# How a minibinder meets a BamE domain

The starting design is a 64-residue minibinder that lays its second strand alongside a strand of its target, an outer membrane protein assembly factor BamE domain-containing protein from Burkholderiaceae.

Target sequence: MRKQFLTVLTACAVGVLAAGCDDQKVADAVNAIKPDPMAFGNLQPGVSTTEDVLRQAGKPEMVRQGEDGSQRFEYPRGPYGTSTYMLDFGPDGRLVSITQALTAANIAKVVPGMSKDDVRQLLGKPTEVAQYALSHEEVWSWHWAEGGVSGDAMFNAHFSPDGTVSRTSRSEAPGREKP

Starting design: DEYSFYVWLDKNDNLIIEPEDGGSPPSVSSGSKPALFTEESSEDYDDLQSPEKIEELKEFAKEN

The two are predicted to dock like this:
């Protein structure tokens, strides 16, 4: 009869579904908690879309939408990490490149006279912004791997009141002292 | 749930979108000033990819 048939079918379906769902939920939770360079490992330039990146890497910290329909997603890992990943998409919404913004080459391009917009485009969102009333400075800081695997530092861009870089400096990385 | 983000146009007229994280507004040099845009849904990143939404945000940033 009908009750015996339904009971048997229900028990089998529940057992199979429960086992499969638990594994998938654990994988999704791990990816959400620790987004890192490996979160980009399944992405393919020319193939992957903005939707694929949102699913795999999560919400970007900044989106830049170009007039031509191109986009950039930014994934900073500061203050504890030393990287900011920039994912560029063409007008068709397909991934063009994945690059690291916080490199010695890019940092060397920050020179007096650059605007805040220019610096943001080059290095991305700063890890820290501080205001110094006595000197009338705004200072932007990025945590980066100055010595590669062997060392790190803060790069600082000092902005004058007119919103342009006046100078740059180096300071100690955050968490240098044991917490 | 509300979902808020700052929007503005950079000096090259690119639309910049930055999720609000409880800190200070983004600091910029251009005449365009980051403006807070609030959505009623926390899942709006897929919606932010729609051309209609992008145009809405561009108009909002221009009125800033």
């Amino acid at each position: 009869m009908r009750k015996q048939f339904l009971t048997v079918l229900t028990a089998c379906a529940v057992g199979v579904l429960a086992a499969g769902c638990d594994d998938q939920k654990v994988a999704d939770a791990v990816n959400a908690i620790k987004p890192d360079p490996m979160a980009f490992g399944n992405l393919q330039p020319g193939v992957s879309t903005t939707e694929d990146v949102l699913r795999q890497a999560g919400k970007p910290e900044m989106v830049r939408q170009g007039e031509d329909g191109s986009q950039r997603f930014e994934y900073p890992r500061g203050p504890y990490g030393t990287s900011t990943y920039m994912l560029d998409f063409g007008p068709d919404g397909r991934l063009v490149s994945i690059t690291q913004a916080l490199t010695a080459a890019n940092i060397a391009k920050v020179v007096p006279g650059m605007s805040k917009d220019d610096v943001r485009q080059l290095l991305g969102k700063p890890t820290e912004v501080a205001q110094y009333a006595l000197s009338h400075e705004e200072v932007w800081s990025w945590h980066w791997a100055e010595g590669g695997v062997s060392g790190d530092a803060m790069f600082n861009a000092h902005f004058s009141p007119d919103g342009t870089v006046s100078r740059t400096s180096r300071s100690e990385a955050p968490g240098r002292e044991k917490p | 749930d509300e979902y808020s983000f700052y929007v503005w146009l950079d000096k090259n007229d690119n639309l910049i979108i930055e999720p609000e994280d409880g800190g200070s507004p983004p600091s910029v040099s251009s005449g365009s000033k980051p403006a807070l845009f609030t959505e009623e849904s926390s899942e709006d990143y897929d919606d932010l990819q729609s051309p209609e939404k992008i145009e809405e945000l561009k108009e909002f940033a221009k009125e800033n």

Binder Leu15 and Ile17 form backbone hydrogen bonds with target Gln65 and Val63. Further along, binder Glu18 makes salt bridges to target Arg120 and Lys125. Binder loops reach target Lys116 and Asp118, while Tyr45, on the binder's first helix, rests against target Leu54, Lys59 and Pro60.

All structures and outcomes here are computer predictions, with binding judged by a model's score for the interface. Each round mutates the parent, meaning the best design so far.

## The helix contact and the paired strand

Round 1 combines Tyr3Phe and Tyr45Asp, and the variant is far inferior by the score. Both tyrosines touch target Lys59 in the parent, and Tyr45 also hydrogen-bonds to the backbone of target Pro60. The mutations remove a hydroxyl and an aromatic side chain, but the variant cannot be placed reliably, leaving the cause open.

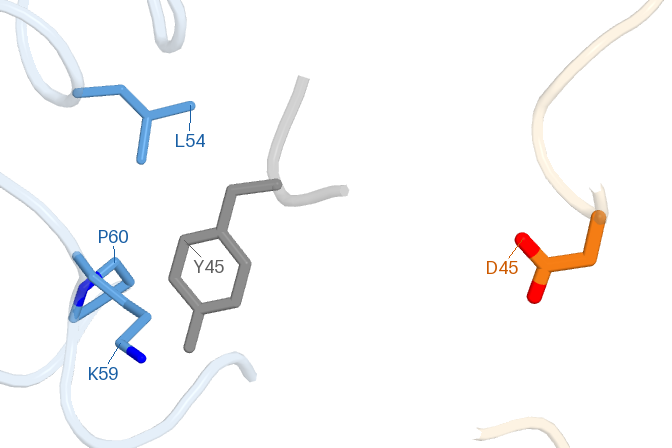
Tyr45Asp overlaid on the parent's pose, with the old side chain gray, the new one orange, and target Leu54, Lys59 and Pro60 blue. Dashes in these pictures mark polar contacts in a single prediction; the description keeps to bonds found in a majority of the models.

In round 2, Leu15Lys with Glu18His scores far below the parent. A charge replaces the leucine lying against target Gln65, and a mostly neutral ring replaces the acid bridging target Arg120 and Lys125. Either could hurt, and no dependable pose emerges.

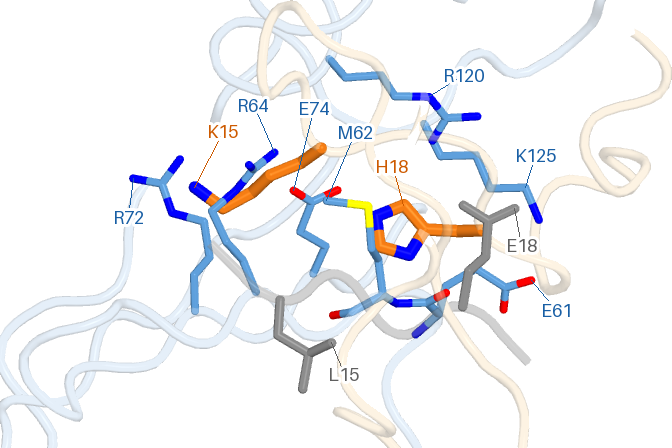
Glu18His and Leu15Lys on the parent's pose, with target Met62, Arg64, Arg120 and Lys125.

Round 3 brings Lys11Glu, Glu18Gly and Ser29Gln, a far inferior set by the score. Binder Lys11 normally pairs with target Asp118, so reversing its charge may cause repulsion. Glycine cannot supply Glu18's salt bridges, and glutamine adds bulk beside target Ser115 and Lys116. The new contacts are too uncertain to read.

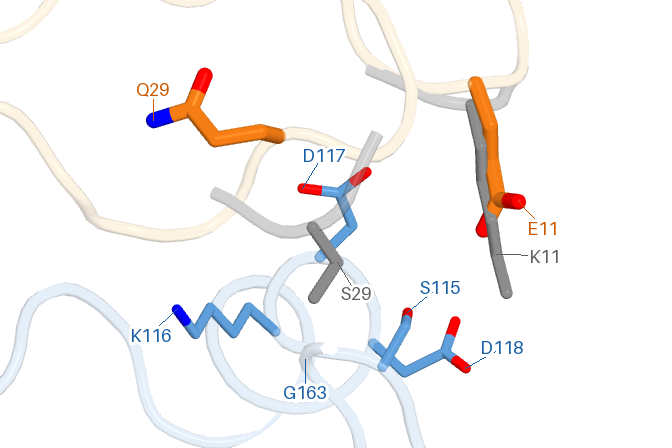
Ser29Gln and Lys11Glu on the parent's pose, near target Ser115, Lys116 and Asp118.

Round 4 pairs Glu18His with Pro26Asp and is also far inferior. Binder Pro26 only grazes target Arg120, which makes the loss of Glu18's charge a natural suspect, though there is no trustworthy pose to check.

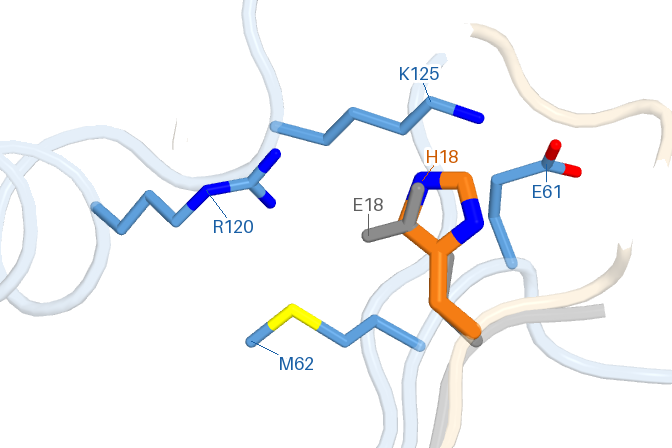
Glu18His on the parent's pose, among target Glu61, Met62, Arg120 and Lys125.

Round 5 pairs Glu18His with Pro19Lys, and the score rates it superior. Binder His18 gives up the salt bridges but hydrogen-bonds to target Arg120 and leans on target Glu61 and Met62. Binder Lys19 gains a backbone hydrogen bond with that same Glu61. Proline has no backbone NH, so replacing it plausibly extends the strand pairing enough to accommodate the histidine. Both mutations carry forward.

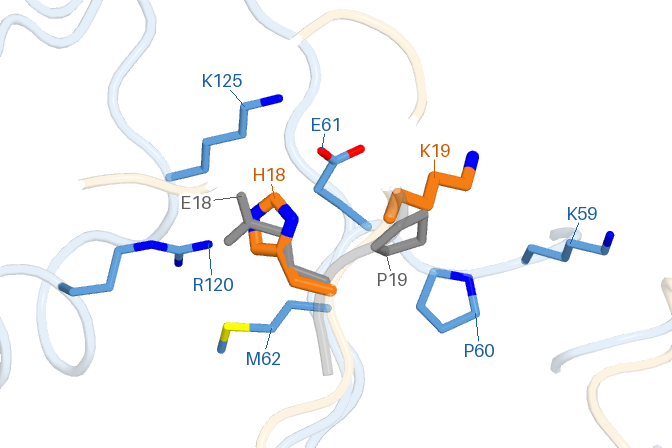
Glu18His and Pro19Lys beside target Lys59, Glu61, Met62 and Arg120.

In round 6, Asn14Asp and His18Glu prove superior to this new parent. The restored Glu18 again bridges target Arg120 and Lys125, and binder Asp14 adds a salt bridge to target Arg64. Both acids meet positive charges, so either may contribute. Both are kept, along with Lys19.

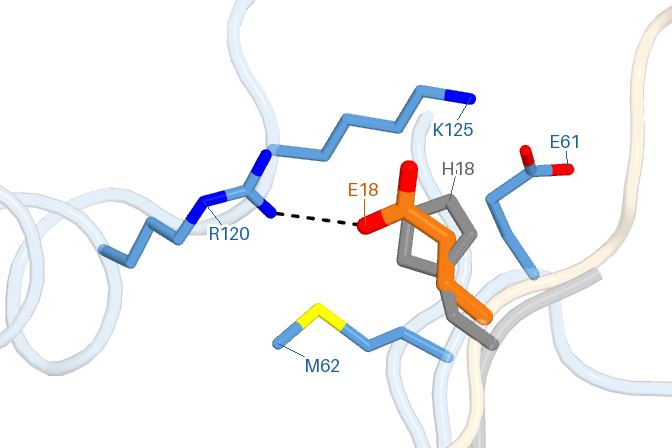
His18Glu with target Glu61, Met62, Arg120 and Lys125.

Round 7 tries Glu18Asn and Ile54Val, with a far inferior score. Binder Val54 still touches target Gln65, whereas Asn18 keeps target Met62 but loses both salt bridges. The bridge from binder Asp14 to target Arg64 goes too, so lost charge pairing is the likeliest explanation.

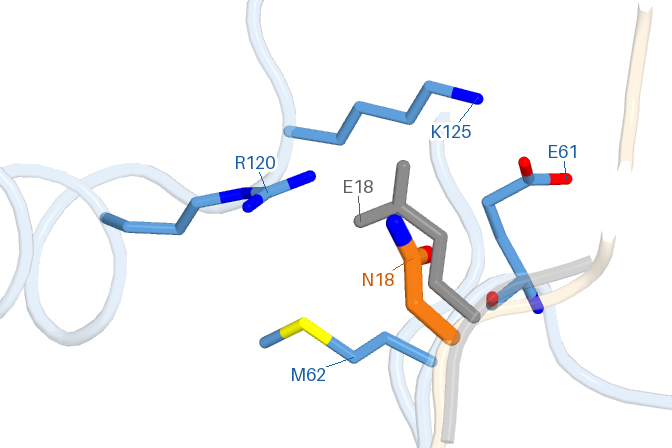
Glu18Asn with target Glu61, Met62, Arg120 and Lys125.

Tyr3Phe, Ile17Asn and Glu18Asp make round 8 far inferior by the score. Binder Tyr3 only brushes target Lys59 in this parent. Asparagine puts a polar group into the strand opposite target Val63, and aspartate keeps Glu18's charge with less reach. Without a credible pose, these remain possible causes only.

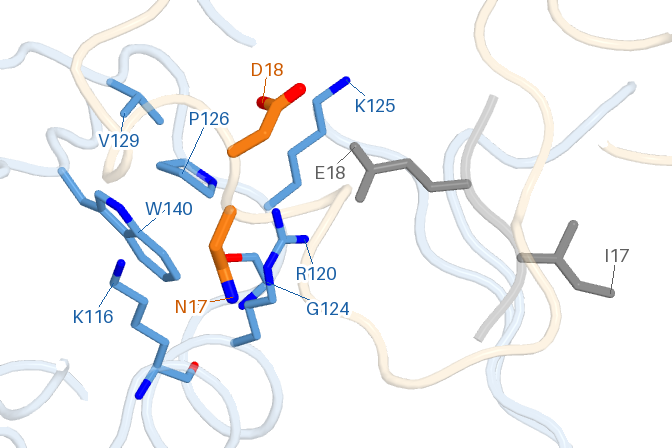
Glu18Asp and Ile17Asn on the parent's pose, with target Arg120, Lys125 and Trp140.

Round 9 introduces Ile16Pro and Gln49Leu and falls far below the parent. Binder Ile16 lies against target Arg64 in the middle of the paired strand, where proline could distort the backbone. Leucine also cannot reproduce the hydrogen bond from binder Gln49 to target Gln71. The model finds no convincing placement.

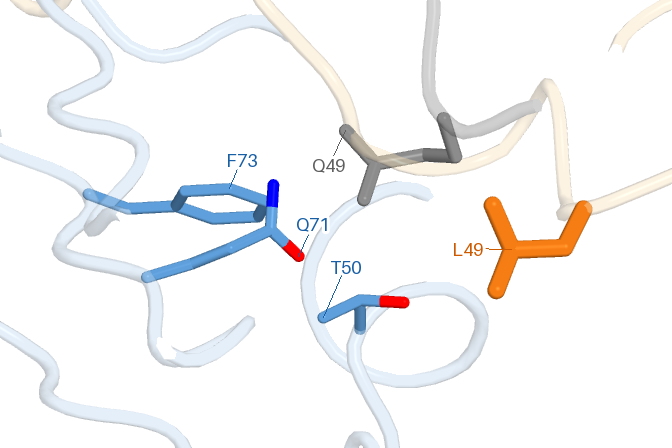
Gln49Leu on the parent's pose, near target Thr50, Gln71 and Phe73.

## The helix over target Leu54 and Lys59

Round 10 combines Asp44Tyr, Tyr45Asp and Lys53Phe, and the result is far superior by the score. Binder position 44, previously without a steady contact, now sets a tyrosine against target Lys59. Binder Asp45 forms a salt bridge with that lysine while still touching target Leu54. Binder position 53 has no lasting contact before or after.

A ring and an acid suit lysine's hydrocarbon stem and charged tip. Tyr45Asp was also part of round 1, so its value may depend on context, such as a neighbouring ring. No single mutation can claim the gain, and all three enter the parent.

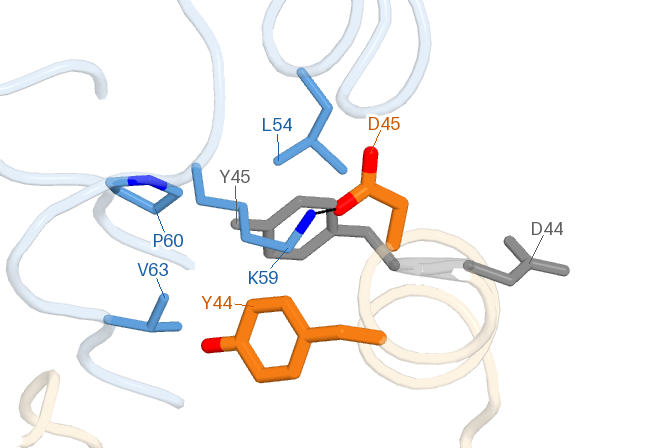
Tyr45Asp and Asp44Tyr with target Leu54, Lys59, Pro60 and Val63.

In round 11, the score finds Leu48Phe with Gln49Trp far inferior. Binder Leu48 sits on target Leu54 and Val63, but Phe48 makes no stable contact. Trp49 takes over that patch, abandoning Gln49's contacts with target Thr50 and Glu51, and binder Tyr44 leaves target Lys59. The two large rings appear to unseat the helix.

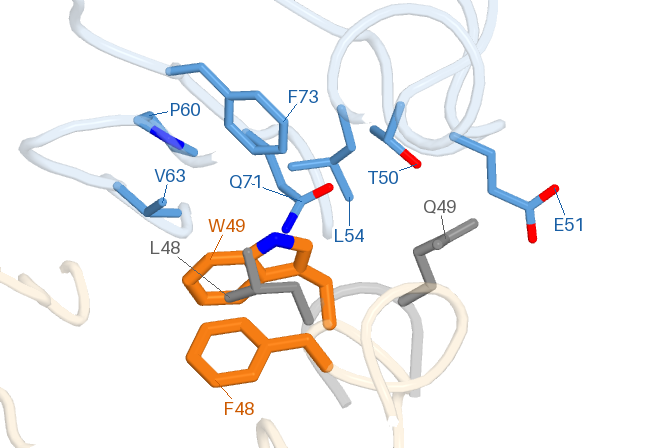
Gln49Trp and Leu48Phe with target Thr50, Leu54, Val63 and Phe73.

## Across the strands, loops and helix

Round 12 tests Leu15Trp, Pro26Tyr and Val28Trp, which together are far inferior. Binder Trp15 retains the backbone bond to target Gln65 but loses the packing, while Tyr26 and Trp28 merely skim the target. The binder shifts, and its Ser27 loses hydrogen bonds to target Lys116 and Glu138. The few contacts gained elsewhere apparently do not compensate.

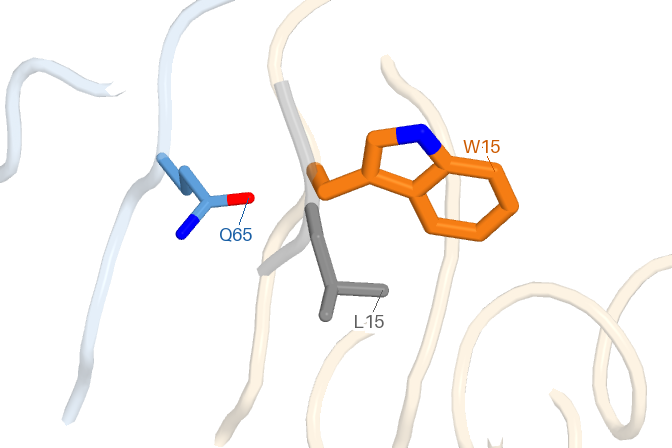
Leu15Trp beside target Gln65, with the parent overlaid on the new pose.

Asp13Glu, Asp45Met and Leu48Phe follow in round 13, scoring far below the parent. Binder Glu13 stays near the like-charged target Glu67, Met45 forfeits the salt bridge to target Lys59, and Phe48 keeps target Val63 but loses Leu54. The helix mutations seem the likelier cause.

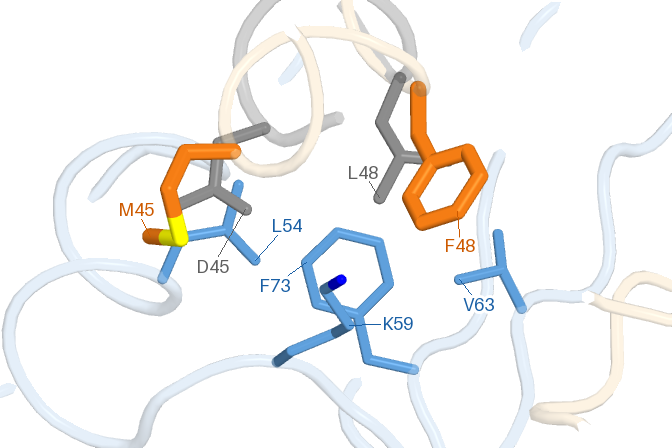
Leu48Phe and Asp45Met with target Leu54, Lys59, Val63 and Phe73.

Round 14, with Leu15Phe and Ile17Leu, is far inferior by the score. The binder moves, and both positions lose their hold, including the backbone bonds to target Gln65 and Val63. Hydrophobicity alone seems insufficient here. Shape may matter, as may isoleucine's preference for strands.

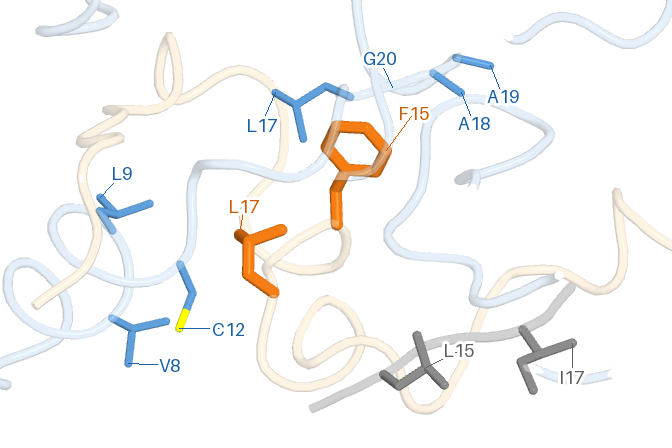
Leu15Phe and Ile17Leu with target Val8, Leu9, Cys12 and Leu17, the parent overlaid on the new pose.

For round 15, Lys11Asn and Pro26Trp give a far inferior score. Binder Asn11 hydrogen-bonds to target Asp117 but lacks lysine's salt bridge to target Asp118, and Trp26 hardly reaches target Arg120. The pose shifts as well, so the variant may be trading a useful charge for idle bulk.

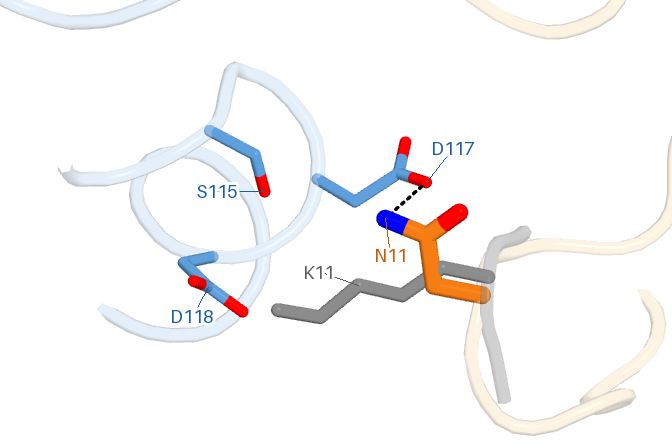
Lys11Asn beside target Ser115, Asp117 and Asp118.

Round 16 makes Tyr3Phe and Asn12Asp, and the pair is inferior by the score. Binder Phe3 still rests on target Lys59, and position 12 stays peripheral. A new acid near target Glu67 could be unfavorable, but the contacts do not clearly explain the drop.

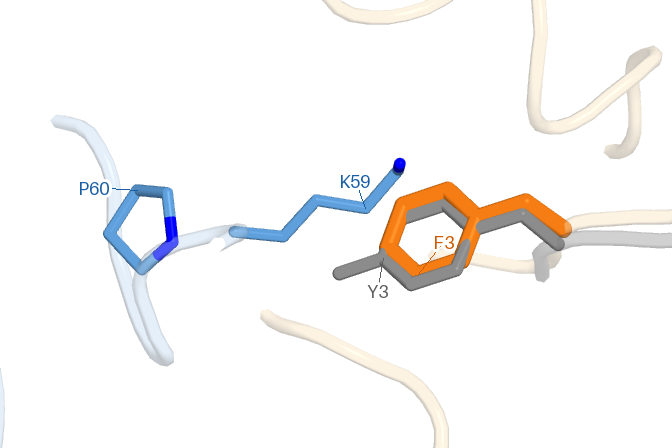
Tyr3Phe beside target Lys59 and Pro60.

## The whole interface

The best design comes from round 10 and is far superior to the start in predicted binding. It carries Asn14Asp, Pro19Lys, Asp44Tyr, Tyr45Asp and Lys53Phe.

Final design: DEYSFYVWLDKNDDLIIEKEDGGSPPSVSSGSKPALFTEESSEYDDDLQSPEFIEELKEFAKEN

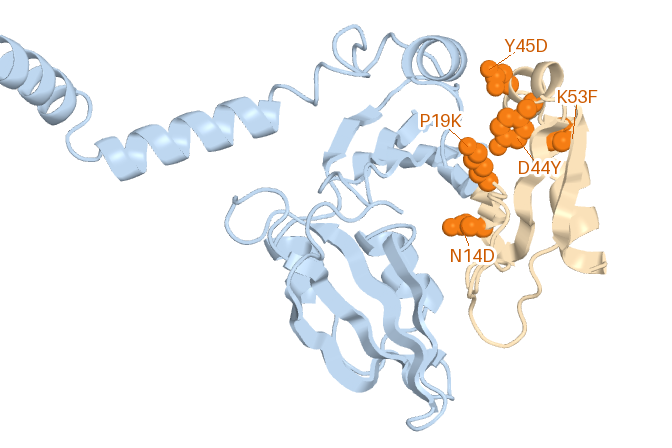
The final complex, with the target pale blue, the binder pale orange and the side chains changed from the start as orange spheres.

The predictions favor a binder strand whose positions 15, 17 and 19 pair with the backbones of target Gln65, Val63 and Glu61. Leucine suits 15, isoleucine suits 17, and 19 appears to need a backbone NH, supplied here by lysine.

Around that strand, they favor complementary charges: binder Glu18 between target Arg120 and Lys125, binder Asp10 and Asp14 at target Arg64, and binder Lys11 at target Asp118. On the helix, they favor binder Tyr44 and Asp45 together at target Lys59, with binder Leu48 covering target Leu54 and Val63.

Because mutations came in groups, the cautions are inferences. The scores argue against proline within the paired strand, large aromatics at binder positions 15, 26 and 48, and replacing Glu18, a change tolerated only as histidine alongside Pro19Lys.